# Mutating a nanobody against a Tsi6 family immunity protein

The starting design is a nanobody (VHH) with no well-defined placement on its target, a Tsi6 family immunity protein from Gammaproteobacteria. All structures and outcomes here are computed, not measured: each mutation's effect is inferred from how a structure prediction model rates the interface.

Target: MDTAQQIEWAAKQVEALPHELSWRTSVLRQLQYCQAVLSGTEPPERLEELTMGIIAVRELEGWQPEELPSTISAVQYELQQRYLPYAAKVRLGIHRRT

Starting design: QVQLQESGGGLVQAGGSLRLSCAASGNIFSGNLMGWYRQAPGKEREFVAAIQYNGITSYADSVKGRFTISRDNAKNTVYLQMNSLKPEDTAVYYCASVPFSYWGQGTQVTVSS

The two are predicted to dock like this:
């Protein structure tokens, strides 16, 4: 799946979760922001504020589908790599020294 | 490639403390999360703690208040301070980079009663 497909898939999985989970809305809003950045309708500056990856790893341990936490983390990582300036990537510890 | 090396495990009495270290080397900083996982004999690997570069942390319920994850970005090292250890904390502890599934070789922690 490409990044846009990953965002759509992940949003559908999170939308299906119980609405009383306090973190659910936060993760959905972050995925919506990622979609908007990818489509060019929002600026990428807030990508370094994303927390959906660490929320997913914490809250979805043992949940089905198993790939949901890694998919959410991969979207966060891919957009940060693609759109953040080099200095921001160094601060986040995500730069590639290739 | 990223290489992760855990250290600091050992044998400790219940109620004791250990500090685990995870040194990252190679072409590092490719993941945005660093974490600790553990696997006891006959059990599935379970999440223990994770930390983002910006210091935001997350813990499994079973270790909250006893374990502290921290990060030294200058040394590319993640730590797990484990206090008030219980026999059920006995496991091999693995350091990991998420989402890329880079894993260390593990360090054994044994807590005796």
């Amino acid at each position: 799946m490409d990044t846009a497909q990953q965002i759509e898939w992940a949003a559908k999985q999170v939308e299906a979760l119980p609405h009383e989970l306090s973190w659910r809305t936060s993760v959905l809003r972050q995925l919506q922001y990622c979609q908007a950045v990818l489509s060019g309708t929002e600026p990428p500056e807030r990508l370094e504020e994303l927390t959906m990856g660490i929320i997913a790893v914490r809250e979805l341990e043992g949940w089905q589908p198993e790939e949901l936490p890694s998919t959410i983390s991969a979207v966060q990582y891919e957009l940060q790599q693609r759109y953040l300036p080099y200095a921001a990537k160094v601060r986040l510890g995500i730069h590639r020294r290739t | 490639q990223v290489q992760l090396q855990e250290s600091g495990g050992g044998l400790v009495q219940a109620g004791g403390s250990l500090r685990l270290s995870c040194a990252a080397s190679g072409n590092i900083f490719s993941g945005n999360l660093m974490g600790w996982y553990r696997q006891a004999p006959g059990k599935e690997r379970e999440f223990v703690a994770a930390i983002q570069y910006n210091g935001i942390t997350s813990y499994a319920d079973s270790v909250k208040g006893r374990f502290t994850i921290s990060r030294d970005n200058a040394k590319n090292t993640v730590y797990l301070q484990m206090n008030s250890l219980k026999p059920e904390d006995t496991a091999v502890y693995y350091c990991a980079s998420v989402p890329f599934s880079y894993w260390g070789q593990g360090t054994q922690v044994t807590v005796s009663s």

Numbering is sequential along each chain, not by an antibody scheme. Each mutant is made from, and compared with, the best design so far, called the reference.

## L33I

What does swapping this CDR1 leucine for its isomer do?

Prediction: L33I is expected to stabilize the complex and becomes the reference. The nanobody gains a defined pose, with Ile33 against target Gly53. Branching close to the backbone may suit the surface a glycine leaves open.

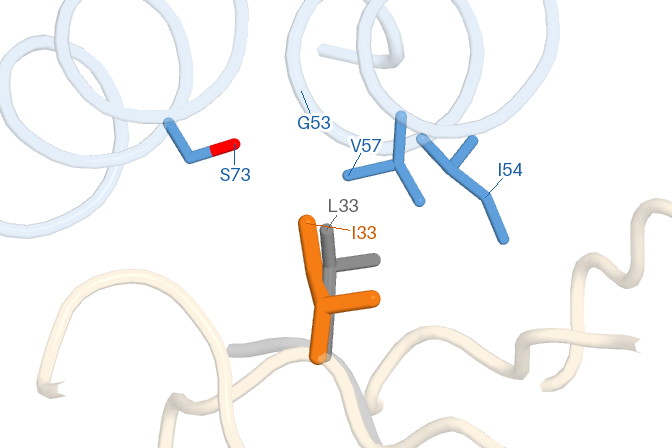
L33I near target Gly53, Ile54 and Val57, with the old side chain gray, the new one orange and target residues blue. Each close-up shows one of several predicted models, with close polar atoms joined by dashes; the discussion ignores those that don't recur across predictions.

## Y53R

How does arginine compare with this CDR2 tyrosine?

Prediction: Y53R weakens modelled binding. Tyr53 hydrogen-bonds to target Gln80 and lies against Gln80 and Ile94, whereas the mutant's pose is uncertain. A flexible, charged chain may substitute poorly for a ring.

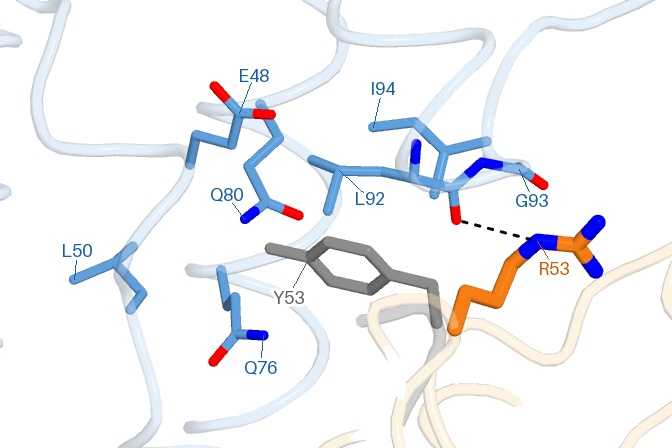
Y53R near target Gln80 and Ile94.

## G31I

What if this CDR1 glycine becomes isoleucine?

Prediction: G31I leaves computed binding about the same and is not kept. Gly31 only grazes target Tyr77, Gly93 and Ile94, and isoleucine just brushes Gly93. Binder Phe47 loses its backbone hydrogen bond to target Glu61 without evident cost.

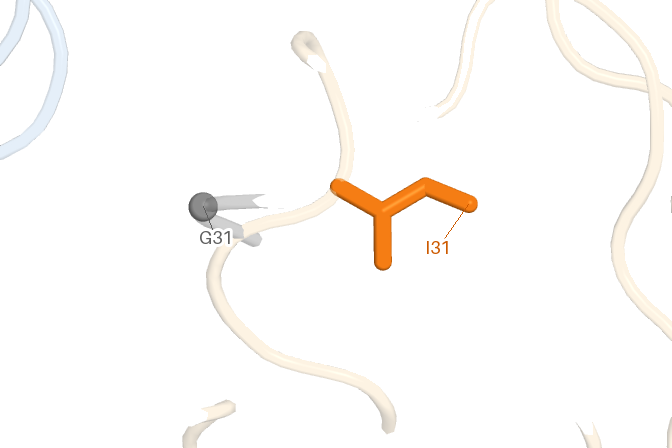
G31I, with the old binder laid onto the new pose and no target residue near enough to draw.

## P99F

How does phenylalanine fare in place of CDR3's proline?

Prediction: By the model, P99F is less likely to bind. Pro99 rests on Ser73 and Ala74 in a target helix, while the mutant cannot be placed reliably. An aromatic ring may be too bulky here.

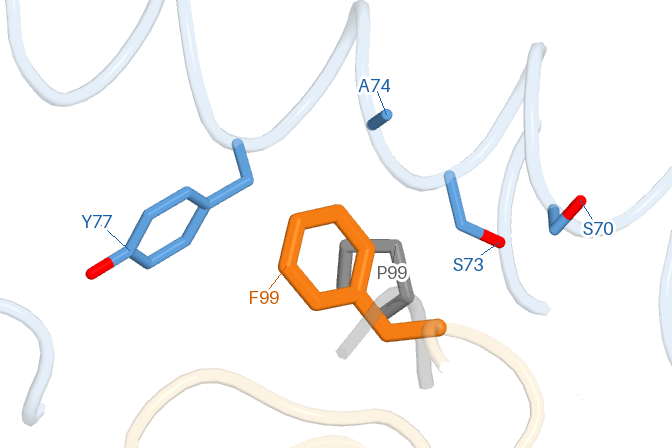
P99F near target Ser73, Ala74 and Tyr77.

## Q52L

What happens when CDR2's glutamine becomes leucine?

Prediction: Q52L is predicted to destabilize the complex severely. Gln52 touches target Ile54 and hydrogen-bonds to target Gln76 and the Leu50 backbone. Leucine's side chain cannot make such bonds, which may explain why the pose becomes unsettled.

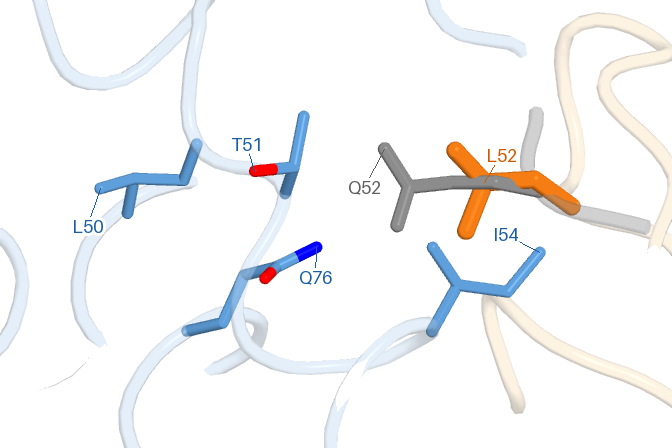
Q52L near target Leu50, Ile54 and Gln76.

## I33P and F100W

What do a CDR1 proline and a CDR3 tryptophan do together?

Prediction: The pair greatly weakens predicted binding. In the reference, Ile33 meets target Gly53 and Phe100 meets target Tyr77; the mutant has no dependable pose. Proline could distort its loop, or tryptophan could crowd the target, but their effects cannot be separated.

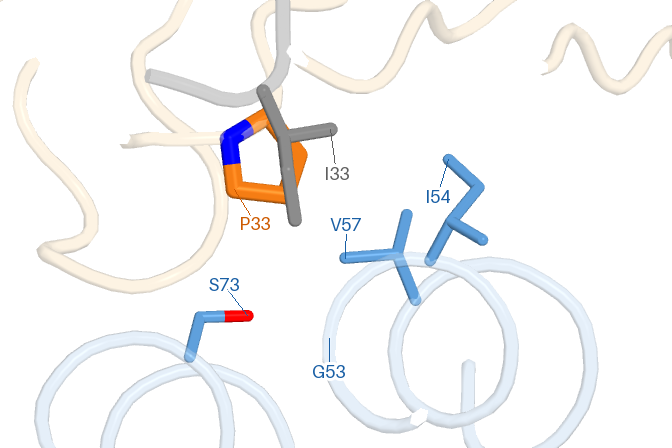
I33P near target Gly53, Ile54 and Val57.

## N32E and Y53T

What about glutamate in CDR1 with threonine in CDR2?

Prediction: The model finds this mutant less likely to bind. Its placement becomes unclear. Asn32 only skims target Tyr77, whereas Tyr53 engages target Gln80 and Ile94. Losing the ring is a plausible cause, though the new charge may also matter.

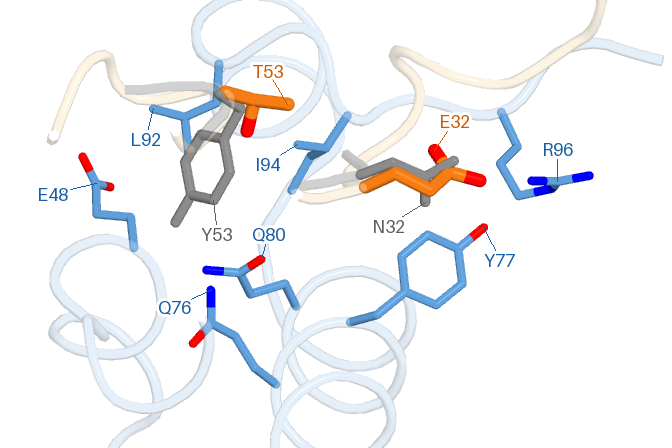
N32E and Y53T near target Tyr77, Gln80 and Ile94.

## P99I

How does isoleucine compare with the CDR3 proline?

Prediction: P99I makes little difference to modelled stability, so proline stays. Isoleucine retains contact with target Ser73 and Ala74 and also reaches Tyr77. Proline itself seems dispensable, but the extra contact brings no evident gain.

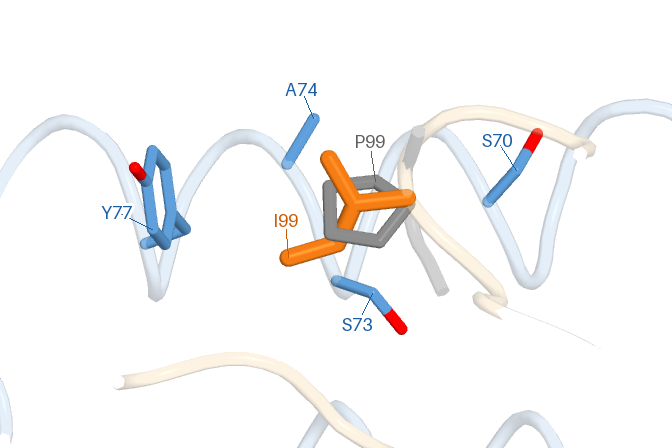
P99I near target Ser73, Ala74 and Tyr77.

## G31E

What if the CDR1 glycine becomes an acid?

Prediction: G31E is expected to weaken binding. Glycine's faint contacts with target Tyr77, Gly93 and Ile94 give way to an uncertain pose. Since isoleucine is tolerated, charge is a likelier cause than size.

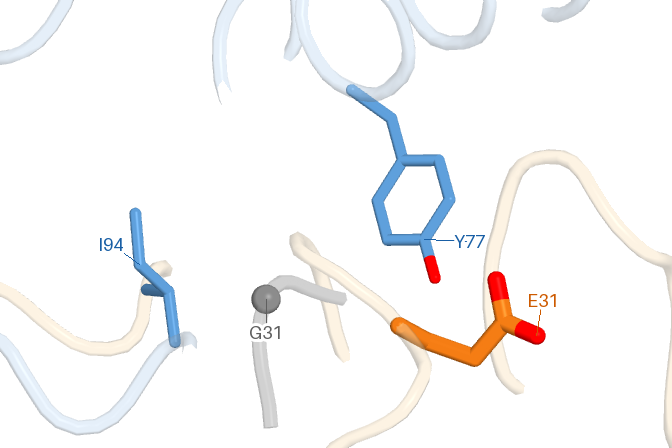
G31E laid onto the earlier design's pose, near target Tyr77 and Ile94.

## V98F

What does an aromatic ring do in place of this CDR3 valine?

Prediction: V98F is predicted to stabilize the complex greatly and joins Ile33 in the reference. Valine touches target Val57, while phenylalanine spans Val57 and Glu61, probably filling spare space.

The framework contacts shift too. Binder Tyr37 gains a hydrogen bond to the target's Val57 backbone, and binder Trp103 meets Glu61, while binder Phe47 loses its contacts with both. A potentially repulsive approach between binder Lys64 and target Arg58 disappears, so the benefit may extend beyond the ring.

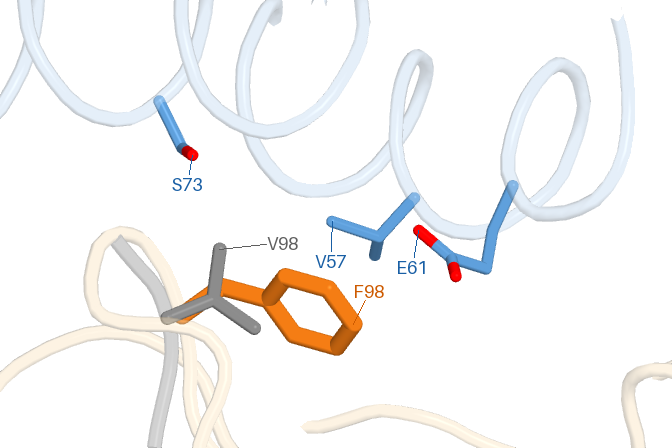
V98F near target Val57, Glu61 and Ser73.

## Q52L with Phe98 present

How does leucine at binder position 52 fare in this reference?

Prediction: Q52L is far less likely to bind, by the model. Gln52 now hydrogen-bonds to target Gln76 and the backbones of both Leu50 and Ile54; leucine hardly reaches them. Binder Asn54 also loses its bond to the target's Glu48 backbone.

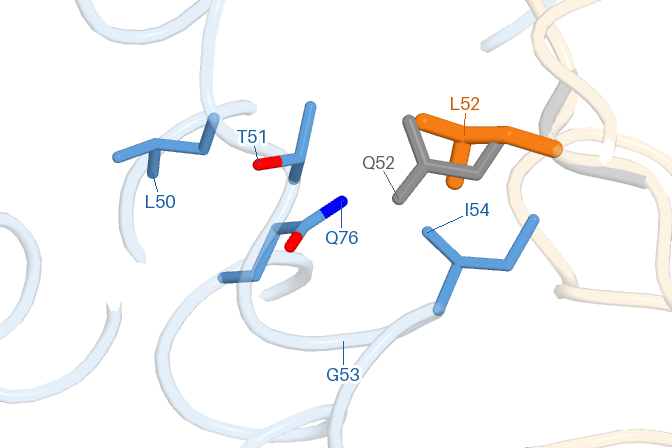
Q52L near target Leu50, Gly53, Ile54 and Gln76.

## Y53H and S101R

What follows from histidine in CDR2 plus arginine in CDR3?

Prediction: Together they strengthen computed binding, and both enter the reference. His53 keeps tyrosine's hydrogen bond to target Gln80 and contact with Ile94, but no longer packs against Gln80 or Leu92. Where Ser101 merely grazes target Ser70, Arg101 forms a salt bridge with target Glu61. Binder Ile33 also reaches target Ile54. This mutant alone cannot divide the credit.

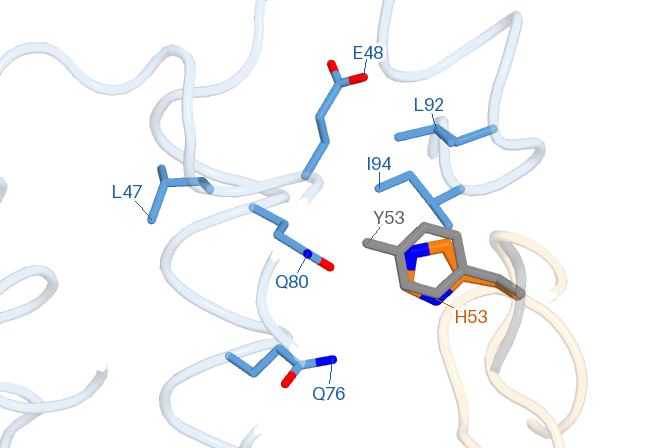
Y53H near target Gln80, Leu92 and Ile94.

## S30Y

What if this CDR1 serine grows into tyrosine?

Prediction: S30Y has no clear effect on expected binding and is left behind. A hydrogen bond to the backbone of target Gly93 is traded for packing against the same loop residue, apparently an even exchange.

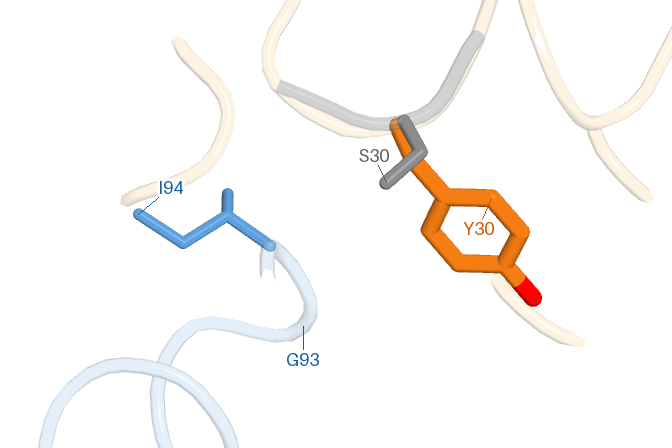
S30Y near target Gly93 and Ile94.

## Q52L with His53 and Arg101 present

How does the leucine fare next to histidine?

Prediction: Q52L sharply destabilizes the modelled complex. Glutamine's hydrogen bonds to target Leu50, Ile54 and Gln76 again give way to glancing contacts. A new bond from binder Ser30 to the target's His95 backbone does not compensate.

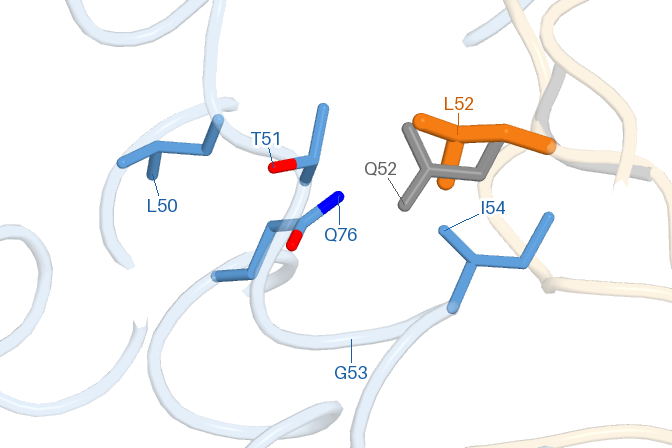
Q52L beside target Leu50, Ile54 and Gln76.

## I33F

What does an aromatic ring do in place of this CDR1 isoleucine?

Prediction: I33F is expected to weaken binding greatly. The ring still meets target Gly53 and Ile54 but exchanges Val57 for Ser73, and binder Gln52 loses its bond to target Gln76. The added bulk may disturb these neighboring polar contacts.

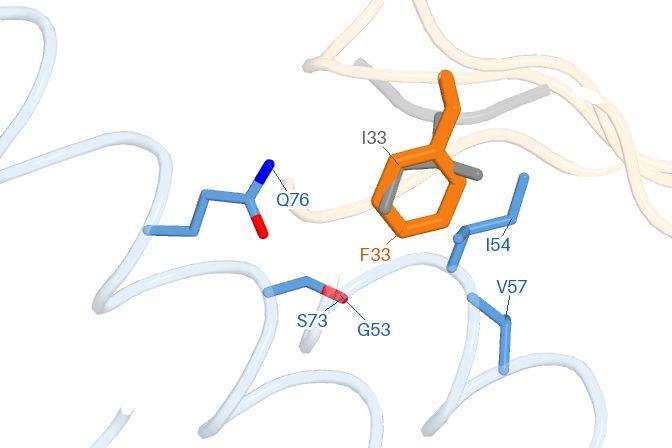
I33F near target Gly53, Val57, Ser73 and Gln76.

## S58A

What happens without the hydroxyl of this CDR2 serine?

Prediction: S58A is about as likely to bind, by the model, and serine stays. Alanine preserves contact with target Ile54 but drops the hydrogen bond to target Arg58, suggesting that this bond adds little.

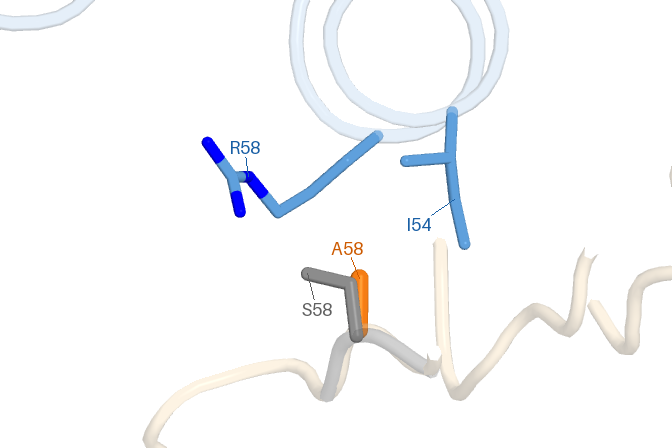
S58A near target Ile54 and Arg58.

## N54W and R101K

What do tryptophan in CDR2 and lysine in CDR3 do together?

Prediction: Computed stability hardly changes, and neither is adopted. Lysine maintains arginine's salt bridge to target Glu61. Trp54 loses asparagine's bond to the target's Glu48 backbone and finds no lasting partner. Binder His53 lets go of target Gln80 and Ile94, while binder Ser30 bonds to the target's His95 backbone. The contacts do not explain why these losses cost so little.

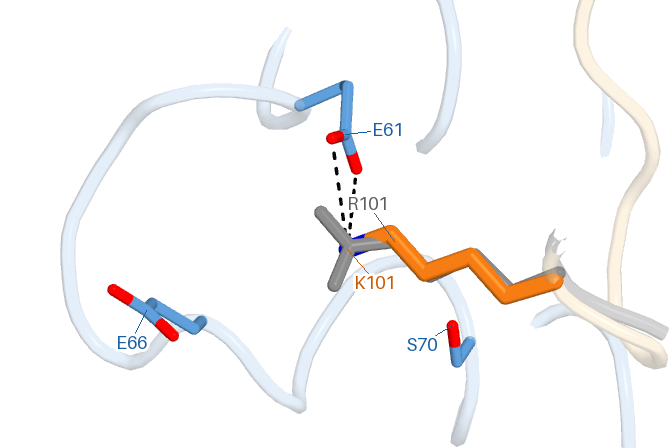
R101K near target Glu61, Glu66 and Ser70.

## Q52D and H53Y

How do aspartate and tyrosine fare side by side in CDR2?

Prediction: The model makes this mutant far less likely to bind. Asp52 loses glutamine's hydrogen bonds and only brushes target Ile54, perhaps because it is shorter and its charged side chain cannot donate them. Tyr53 retains histidine's contacts, adding a bond to target Gln76 and packing against Gln80.

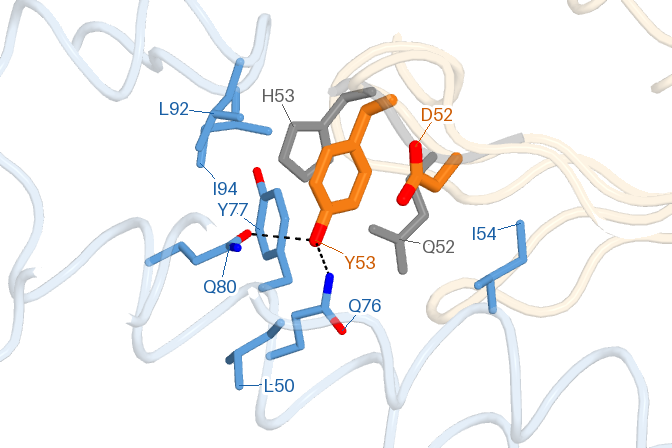
Q52D and H53Y near target Leu50, Ile54, Gln76 and Gln80.

## H53Y

What does restoring the CDR2 tyrosine do alone?

Prediction: H53Y is predicted to destabilize the complex, so histidine stays. Tyrosine adds a bond to target Gln76, but binder Asn54 trades its bond to target Glu48 for contact with Leu92, and binder Pro99 and Phe100 leave target Tyr77. The smaller histidine may let the loops seat better. The heavier loss in the preceding pair points to additional harm from Q52D.

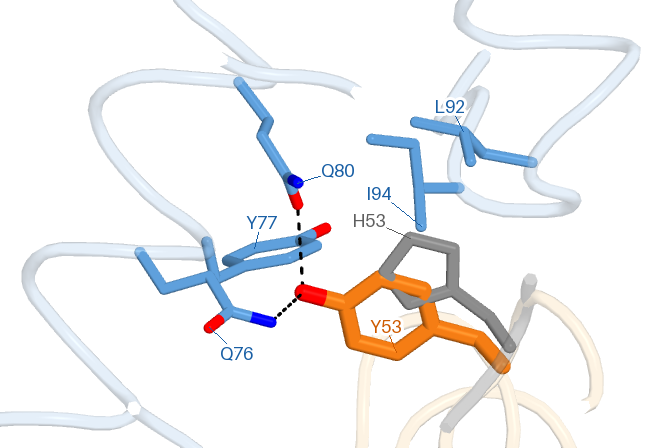
H53Y near target Gln76, Tyr77, Gln80 and Ile94.

## What this target wants from a binder

The best design carries L33I, Y53H, V98F and S101R. Its interface is confidently modelled, and it is predicted to be far more likely to bind than the start.

Final design: QVQLQESGGGLVQAGGSLRLSCAASGNIFSGNIMGWYRQAPGKEREFVAAIQHNGITSYADSVKGRFTISRDNAKNTVYLQMNSLKPEDTAVYYCASFPFRYWGQGTQVTVSS

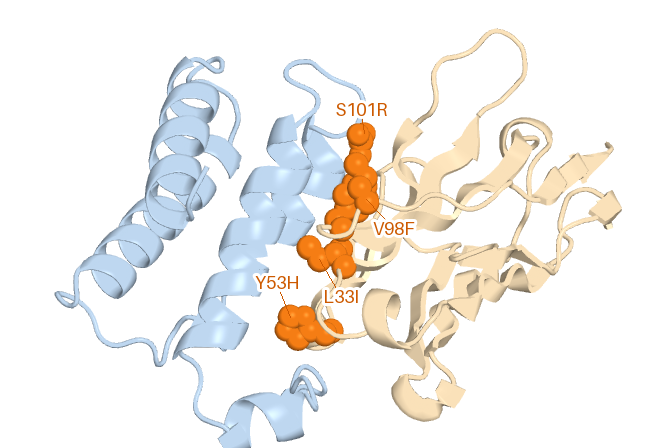
The final complex, with the target pale blue, the binder pale orange and side chains that differ from the start as orange spheres.

The predictions favor a binder built around three residues: a medium-sized, branched Ile33 over target Gly53, Ile54 and Val57; a polar Gln52 bonding to target Gln76 and the nearby backbone; and an aromatic Phe98 across target Val57 and Glu61. They also favor a compact polar ring, histidine, at binder position 53. At 101, either arginine or lysine pairs with target Glu61, though that bridge's own benefit is not isolated. Binder Pro99 and Phe100 cover the target helix around Tyr77, while binder positions 30, 54 and 58 appear more forgiving.

In the binder, the predictions argue against leucine or aspartate at 52, phenylalanine at 33 or 99, glutamate at 31 and arginine at 53.